Engineer: The target is cytidine deaminase from Endopterygota: MNPLLSHHFHLEKVPLESLDSVSQQSLQQAVKTRENAYNAYSKFKVGASVVTEDDLIFTGCNVENCTYTAICAERTAYVKAISEGHRKFKSVAVVAFQENNLTAPCGTCRQFMAEFGDVIVYIAKPTLEEVFVCRLNDLLPLRFHLD

The starting antibody Fv, numbered sequentially along its heavy (H:) and light (L:) chains, is: VH: QVQLTESGPGLVAPSQSLSITCTVSGFPLKKYFVHWVRQPPGKGLEWLVVIYQNGEKYYNSALKSRLSISKDNSKSQVFLKMNSLQTDDTAMYYCARDFLLDYWGQGTTLTVSS VL: DIELTQSPATLSVTPGDSVSLSCRASQSVYIFLHWYQQKSHESPRLLIKYAKTLESGIPSRFSGSGSGTDFTLSINSVETEDFGMYFCQQNFDNSSTFGGGTKLEIK

Predicted starting complex, target first:
Amino acid sequence: MNPLLSHHFHLEKVPLESLDSVSQQSLQQAVKTRENAYNAYSKFKVGASVVTEDDLIFTGCNVENCTYTAICAERTAYVKAISEGHRKFKSVAVVAFQENNLTAPCGTCRQFMAEFGDVIVYIAKPTLEEVFVCRLNDLLPLRFHLD
Amino acid sequence: QVQLTESGPGLVAPSQSLSITCTVSGFPLKKYFVHWVRQPPGKGLEWLVVIYQNGEKYYNSALKSRLSISKDNSKSQVFLKMNSLQTDDTAMYYCARDFLLDYWGQGTTLTVSS
Amino acid sequence: DIELTQSPATLSVTPGDSVSLSCRASQSVYIFLHWYQQKSHESPRLLIKYAKTLESGIPSRFSGSGSGTDFTLSINSVETEDFGMYFCQQNFDNSSTFGGGTKLEIK
């Protein structure tokens, strides 16, 4: 069997209350910031929060425009943190609602976040009934990488 | 054994300032949120302020101009100050821990009276 | 600010009755609604977190339901130790608020 085709993805489901306090706060802030999303064209609201190694939280929501040069919630959160001088991160939370799908980071956001190292990724619907947990590195196998 | 203990002056005259201290043990203060909550005699709970693990602070909007909060992680202490006290500030003052207020102190009574 | 309205203000019951206490938020707080019990001369204690999850050590006769704006605390077969005050609290905002409370008293 081709080793690349046999790669196993690790996605755990955990209760919100089992996470540490900063991670519970990070998910709460992702839910809250999602309400500010500007997505007049897709109507698809996404909230995200990133936690620095110093337990600071930076939030972002997706912002669309009529020429489709939108910015995703995760990148918004990351560039806010980076603009404040942070380079090391522990986790990112992504909150959005789809009836039949889990809303993981898009491929562009996965590659963008991977530039700054591996993180824990929390994925949930706004109800937070189920919180899915994985590592960023597991979402981007054989990623593009330059030395 | 997580513990929070409030200490304060007990009796204060109107227009004076309140200073009360929450001393914590059984957990590292630098990793947790701490809230102040008060309860006037025979009445409900009123949330006052939180200080986050990273030092960020959020206040009850009606009282924000009179409140300040600070902490000393090395002494495991959180400090509440309230200015311009009035008789309706008479209450039991509690500190409580974390995002979900999972541990509460026993409270300290403040009476504002001439 | 997010207001929480609790009803009824007082509930007089006999031990063994089952009861429901209401908490209504002025805007959606999603699941960020928690319930506290305060017995006479005691500090409040966390009962229910995230609308419906029992805190460790809380008897199973307590349950929570709801999301968004309408929340209910239910006590199945009230025991004498359950009398006291019950408060809901939201922490969806960074500034939290409590409801006005419901007093559960013996009839």
């Amino acid at each position: 069997m081709n080793p690349l085709l046999s790669h196993h993805f690790h996605l755990e489901k955990v209760p919100l209350e089992s996470l540490d306090s900063v991670s519970q706060q990070s998910l709460q802030q992702a839910v809250k910031t999602r309400e500010n999303a500007y997505n007049a064209y897709s109507k698809f609201k996404v909230g995200a929060s990133v936690v620095t190694e110093d337990d600071l939280i930076f939030t972002g929501c997706n912002v669309e425009n009529c020429t489709y040069t939108a910015i995703c919630a995760e990148r918004t959160a990351y560039v806010k943190a980076i603009s404040e001088g942070h380079r090391k991160f522990k986790s990112v939370a992504v909150v959005a609602f789809q009836e039949n799908n889990l809303t993981a980071p898009c491929g562009t956001c996965r590659q963008f976040m991977a530039e700054f190292g591996d993180v824990i990724v929390y994925i949930a619907k706004p109800t937070l009934e189920e919180v899915f947990v994985c590592r960023l590195n597991d979402l981007l196998p054989l990623r593009f990488h330059l030395d | 054994q997580v513990q929070l203990t409030e200490s304060g002056p007990g009796l204060v005259a109107p227009s004076q300032s309140l200073s009360i201290t929450c001393t914590v043990s059984g957990f590292p203060l630098k990793k947790y949120f701490v809230h102040w909550v008060r309860q006037p005699p025979g009445k409900g709970l009123e949330w006052l302020v939180v200080i986050y693990q990273n030092g960020e602070k959020y206040y009850n909007s009606a009282l924000k101009s009179r409140l300040s909060i600070s902490k000393d992680n090395s002494k495991s202490q959180v400090f509440l100050k309230m200015n311009s006290l009035q008789t309706d500030d008479t209450a039991m003052y509690y500190c409580a821990r974390d995002f979900l207020l999972d541990y509460w102190g026993q409270g300290t009574t403040l009476t504002v009276s001439s | 600010d997010i207001e929480l309205t609790q009803s009824p203000a007082t509930l007089s019951v006999t031990p063994g009755d089952s009861v429901s206490l209401s908490c209504r938020a002025s805007q959606s707080v999603y699941i960020f609604l928690h319930w506290y019990q305060q017995k006479s001369h005691e500090s409040p204690r966390l009962l229910i977190k995230y609308a419906k999850t029992l805190e460790s050590g809380i008897p199973s006769r307590f349950s929570g339901s709801g999301s968004g704006t309408d929340f209910t605390l239910s006590i199945n077969s009230v025991e004498t130790e359950d009398f006291g005050m019950y408060f809901c609290q939201q922490n969806f905002d960074n500034s939290s608020t409590f409801g006005g409370g419901t007093k559960l008293e013996i009839k």

Analyst: All structures and binding effects here are predicted by computation, not measured in a laboratory.

Engineer: What does L:Y50F do?

Analyst: It is predicted to weaken binding sharply. In CDR-L2, L:Y50 lies against the target's L16, E17 and Q24 and hydrogen-bonds to Q24. Phenylalanine keeps the ring but lacks the hydroxyl, and the design has no reliable placement, which suggests that this polar group matters.

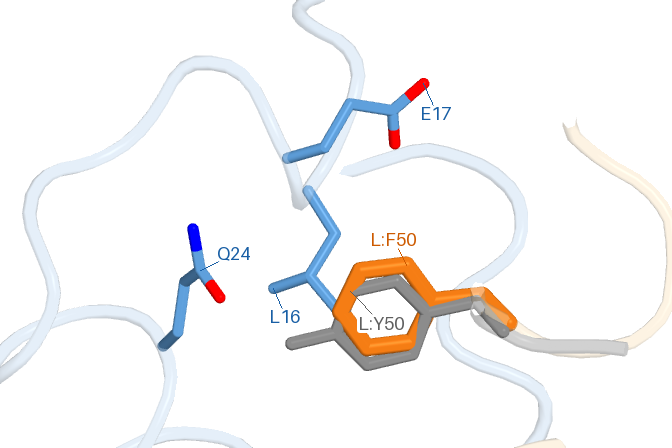
L:Y50F beside target L16, E17 and Q24, with the old side chain gray, the new one orange and the target blue. Only one of the repeated predictions is pictured each time, with dashes for its possible hydrogen bonds; the text goes by what most predictions agree on, which may be fewer bonds.

Engineer: How about H:Q53A with H:D98Q?

Analyst: The design scores far below the parent sequence. H:Q53 in CDR-H2 hydrogen-bonds to the backbone of target D55, and H:D98 in CDR-H3 to target S21. Alanine has no polar side chain, and glutamine is longer than aspartate and uncharged. Either could matter, but the modelled complex is too uncertain to say.

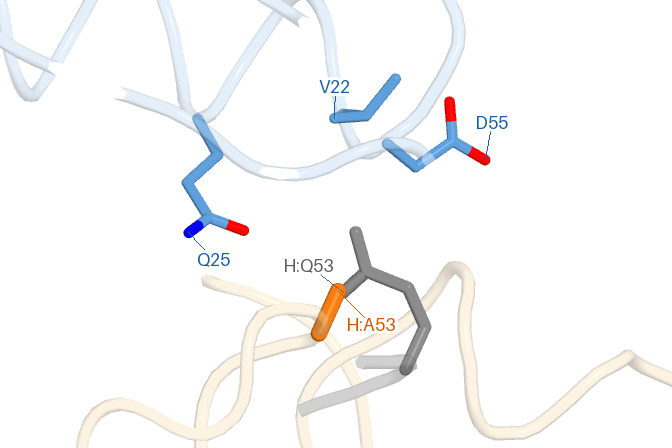
H:Q53A near target V22, Q25 and D55.

Engineer: And H:N54D, H:D98T and H:F99L together?

Analyst: They are predicted to weaken binding greatly. In the parent sequence, H:N54 touches target L56, H:D98 bonds to S21, and H:F99 covers Q24, Q25 and Q28. The design has no dependable pose. Leucine may cover that helix less well, or the new aspartate may repel target D55.

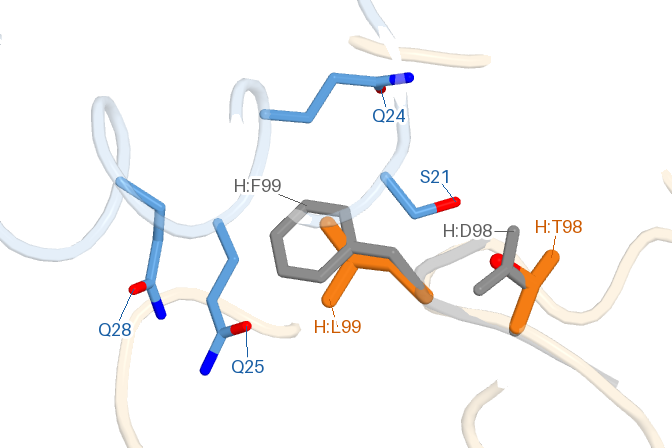
H:F99L and H:D98T, laid onto the earlier design's pose, with target S21, Q24, Q25 and Q28.

Engineer: What happens with H:Q53T?

Analyst: This edit is predicted to strengthen binding. The shorter threonine still hydrogen-bonds to target D55. H:N54 gains a bond to that residue's backbone and H:F33 reaches target S21 and V22, although L:T53 eases off E17 and L:F92 off E35. The heavy chain perhaps settles closer. This becomes the parent sequence.

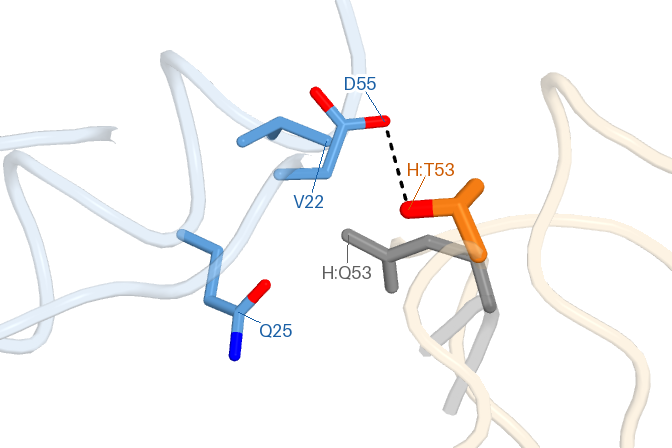
H:Q53T with target V22, Q25 and D55.

Engineer: What about H:Y52V, H:F99W and H:L100A?

Analyst: That design is predicted to bind much more weakly, and its position is unresolved. H:Y52 and H:F99 both rest on target Q25, while H:L100 only grazes Q24. Removing one ring and enlarging the other may spoil the fit, though the edits cannot be separated.

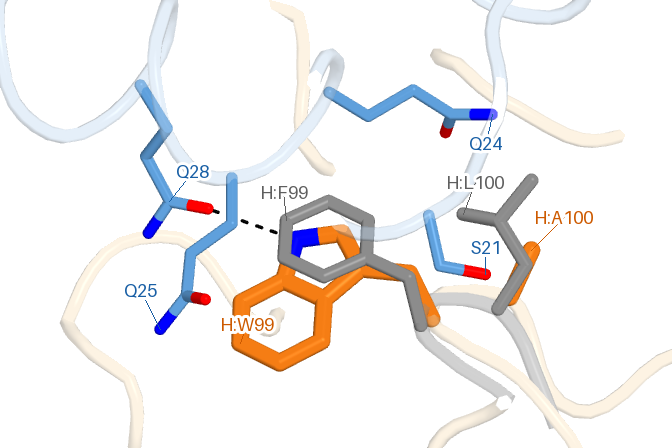
H:F99W and H:L100A near target S21, Q24, Q25 and Q28.

Engineer: Suppose L:Y50F is paired with L:T53A?

Analyst: The pair scores far below the parent sequence, with no trustworthy pose. L:T53 makes only marginal contact with target E17 here. Losing the L:Y50 hydroxyl, and presumably its bond to target Q24, was already costly alone, so the alanine need not be responsible.

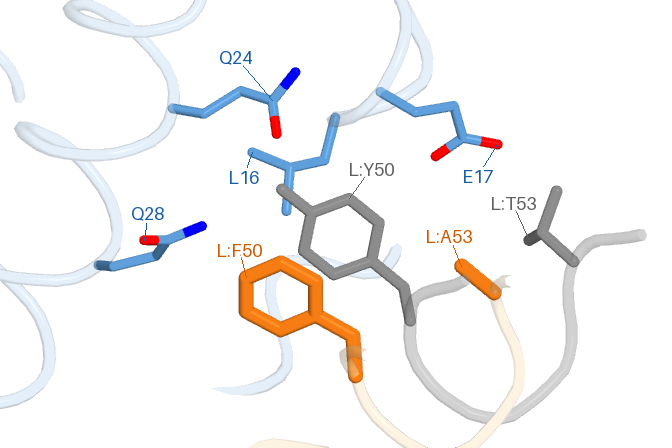
L:Y50F and L:T53A beside target L16, E17, Q24 and Q28.

Engineer: How do H:N54S, H:E56Q and L:I31R fare?

Analyst: The design is predicted to bind more tightly. In CDR-L1, isoleucine simply touched target L128. Arginine keeps that contact, hydrogen-bonds to the L128 backbone and forms salt bridges with target E17 and E129. L:T53 also gains a bond to E17.

H:S54 loses the bond to the target's D55 backbone but stays against D55 and L56, and H:Q56 newly reaches L56. Adding positive charge and removing negative charge plausibly suits these acidic patches, but no single edit can be credited. All three carry forward.

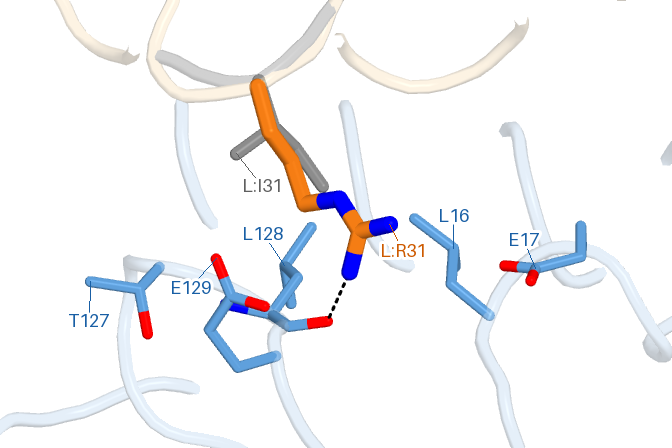
L:I31R among target L16, E17, T127, L128 and E129.

Engineer: What comes of H:F99Y, L:Y50S and L:F92L?

Analyst: Together they are predicted to weaken binding severely, leaving no credible pose. L:Y50 loses the ring that lay on target L16, E17 and Q24, and L:F92 in CDR-L3 loses the one on V31, K32 and E35. H:F99 gains a hydroxyl near Q24, Q25 and Q28. Lost aromatic surface is a possible cause.

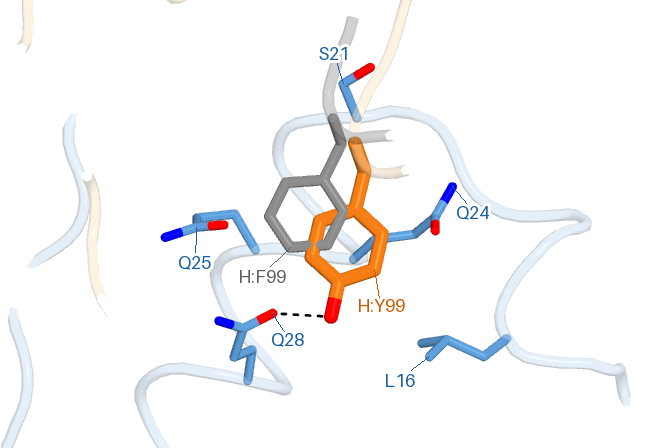
H:F99Y with target L16, S21, Q24, Q25 and Q28.

Engineer: And H:Y58D with H:L100V?

Analyst: This design scores above the parent sequence and replaces it. Heavy position 58 has no stable target contact before or after, valine gives up leucine's faint touch on target Q24, and L:N94 loses a hydrogen bond to target Q29. The contacts do not explain the gain.

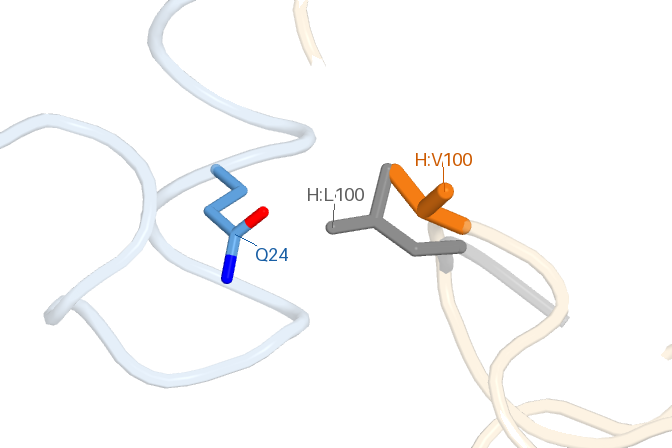
H:L100V near target Q24.

Engineer: What does L:N94P change?

Analyst: It scores about level with the parent sequence, which stays. The CDR-L3 asparagine only brushes target Q29 and K32. Proline sits against K32, with no evident benefit.

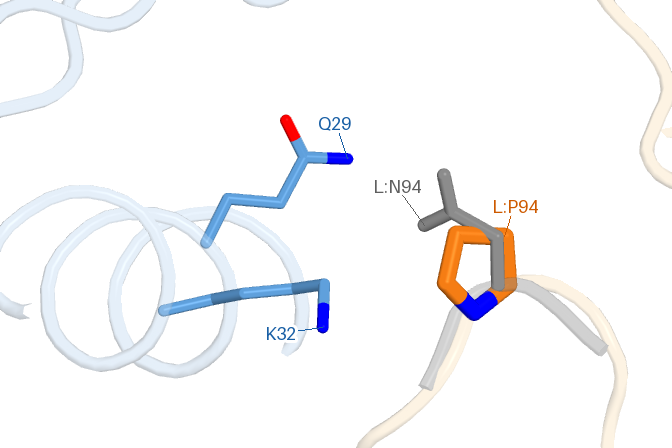
L:N94P beside target Q29 and K32.

Engineer: How about L:R31H with L:F32Y?

Analyst: Much weaker binding is predicted, and the design cannot be placed reliably. Histidine is shorter than arginine and mostly neutral, so it probably cannot keep the salt bridge to target E17. Tyrosine adds a hydroxyl where L:F32 fits against target Q28 and L128. Either edit could be the cause.

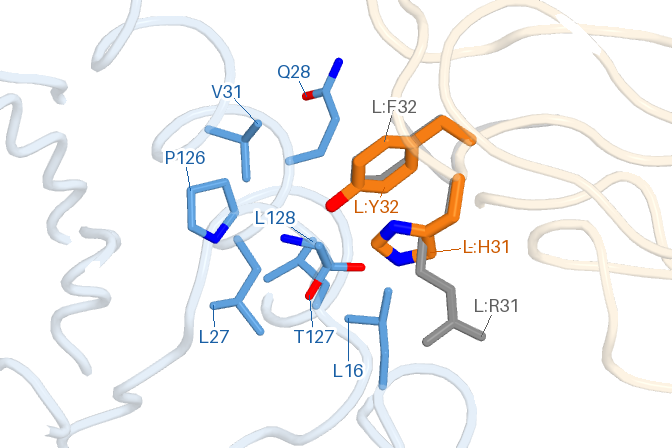
L:R31H and L:F32Y, laid onto the earlier design's pose, with target L16, L27, Q28, V31, P126, T127 and L128.

Engineer: What about H:Y32N?

Analyst: Predicted binding is essentially unchanged, and the edit is not kept. This CDR-H1 tyrosine hardly reaches target S21, and asparagine makes no lasting contact. H:F99 picks up contact and a backbone hydrogen bond with S21, without a net gain.

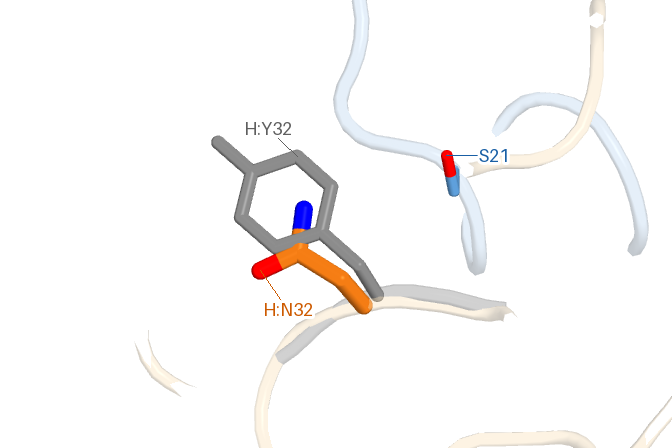
H:Y32N near target S21.

Engineer: And H:T53P together with L:N91Y?

Analyst: The design scores below the parent sequence. Proline cannot donate threonine's hydrogen bond to target D55 and touches V22 instead. The backbone bond from L:N91 to target Q28 disappears, with tyrosine only skimming Q25 and Q28. L:D93 also loses its salt bridge to target K32. These losses seem to outweigh a new bond from H:Y52 to Q25.

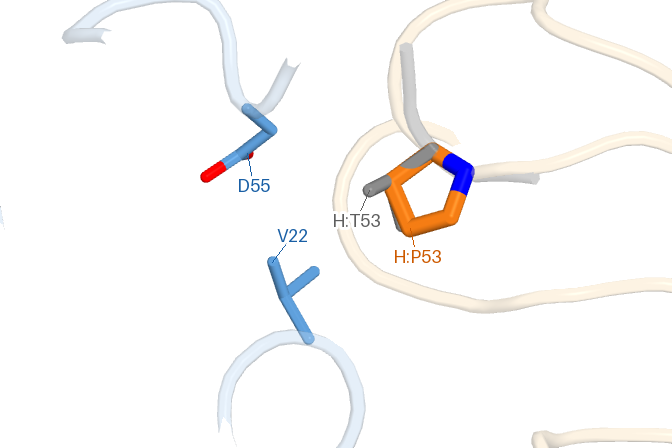
H:T53P with target V22 and D55.

Engineer: What does L:N94S do?

Analyst: It scores much the same as the parent sequence and is left out. Serine drops the slight contacts with target Q29 and K32. Taken with the proline result, this suggests that the position contributes little.

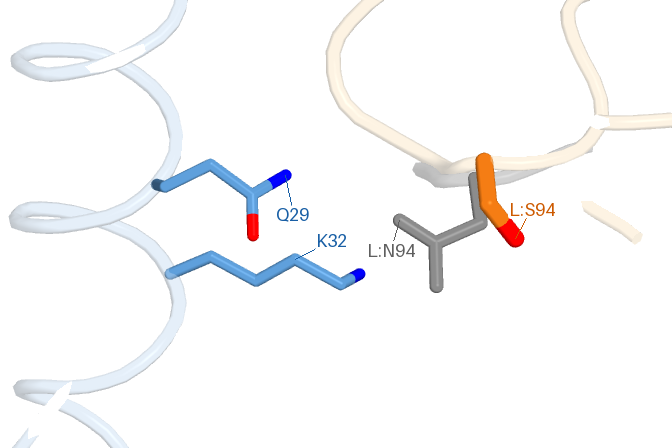
L:N94S near target Q29 and K32.

Engineer: How do L:Y30H, L:Y50T and L:F92W turn out?

Analyst: The design is predicted to bind far more weakly. L:Y30 lay on target V31 and P126 and hydrogen-bonded to E35, whereas histidine just grazes V31. L:T50 bonds to target E17 but loses L16 and Q24. L:W92 keeps contact with target V31 and K32 but leaves E35, and its backbone bond shifts from Q28 to K32. The L:D93 salt bridge goes too, so the blame cannot be pinned on one edit.

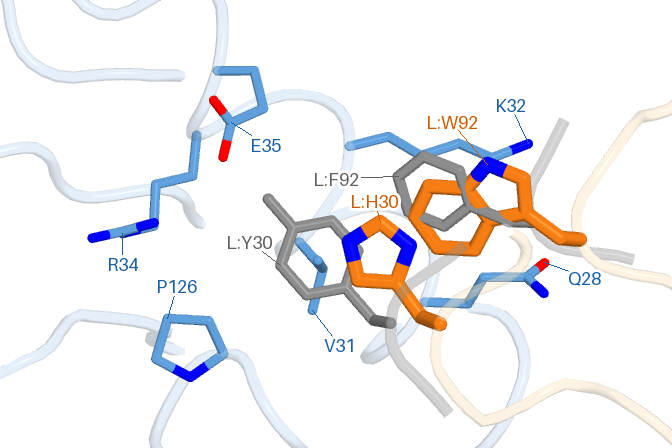
L:F92W and L:Y30H with target Q28, V31, K32, R34, E35 and P126.

Engineer: Which design is best overall?

Analyst: The one carrying H:Q53T, H:N54S, H:E56Q, H:Y58D, H:L100V and L:I31R. It scores far above the start, with a confidently predicted interface: VH: QVQLTESGPGLVAPSQSLSITCTVSGFPLKKYFVHWVRQPPGKGLEWLVVIYTSGQKDYNSALKSRLSISKDNSKSQVFLKMNSLQTDDTAMYYCARDFVLDYWGQGTTLTVSS VL: DIELTQSPATLSVTPGDSVSLSCRASQSVYRFLHWYQQKSHESPRLLIKYAKTLESGIPSRFSGSGSGTDFTLSINSVETEDFGMYFCQQNFDNSSTFGGGTKLEIK

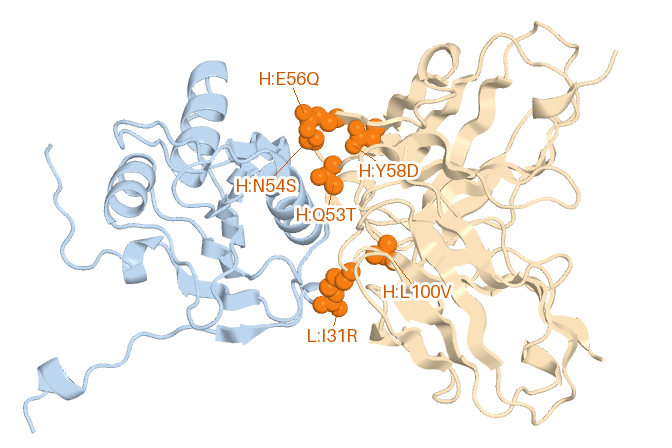
The final complex, with the target pale blue, the binder pale orange and side chains that differ from the start as orange spheres.

Engineer: So what does this target want from a binder?

Analyst: The predictions favor aromatic rings along the target's helical surface from S21 to E35, supplied by H:F33, H:Y52, H:F99, L:Y30, L:F32, L:Y50 and L:F92. The clearest need is tyrosine at L:50, facing target Q24, where even phenylalanine scores far lower.

Around those rings, they favor polar partners: threonine at H:53 for target D55, aspartate at H:98 for S21, the L:N91 and L:F92 backbones for Q28, and aspartate at L:93 for K32. The best design also sets arginine at L:31 against target E17 and L128, with neutral polar residues at H:54 and H:56 beside L56.

H:32 and L:94 tolerate the edits tried. The predictions argue against replacing the central rings or giving up the polar contacts, though most of that evidence comes from combined edits.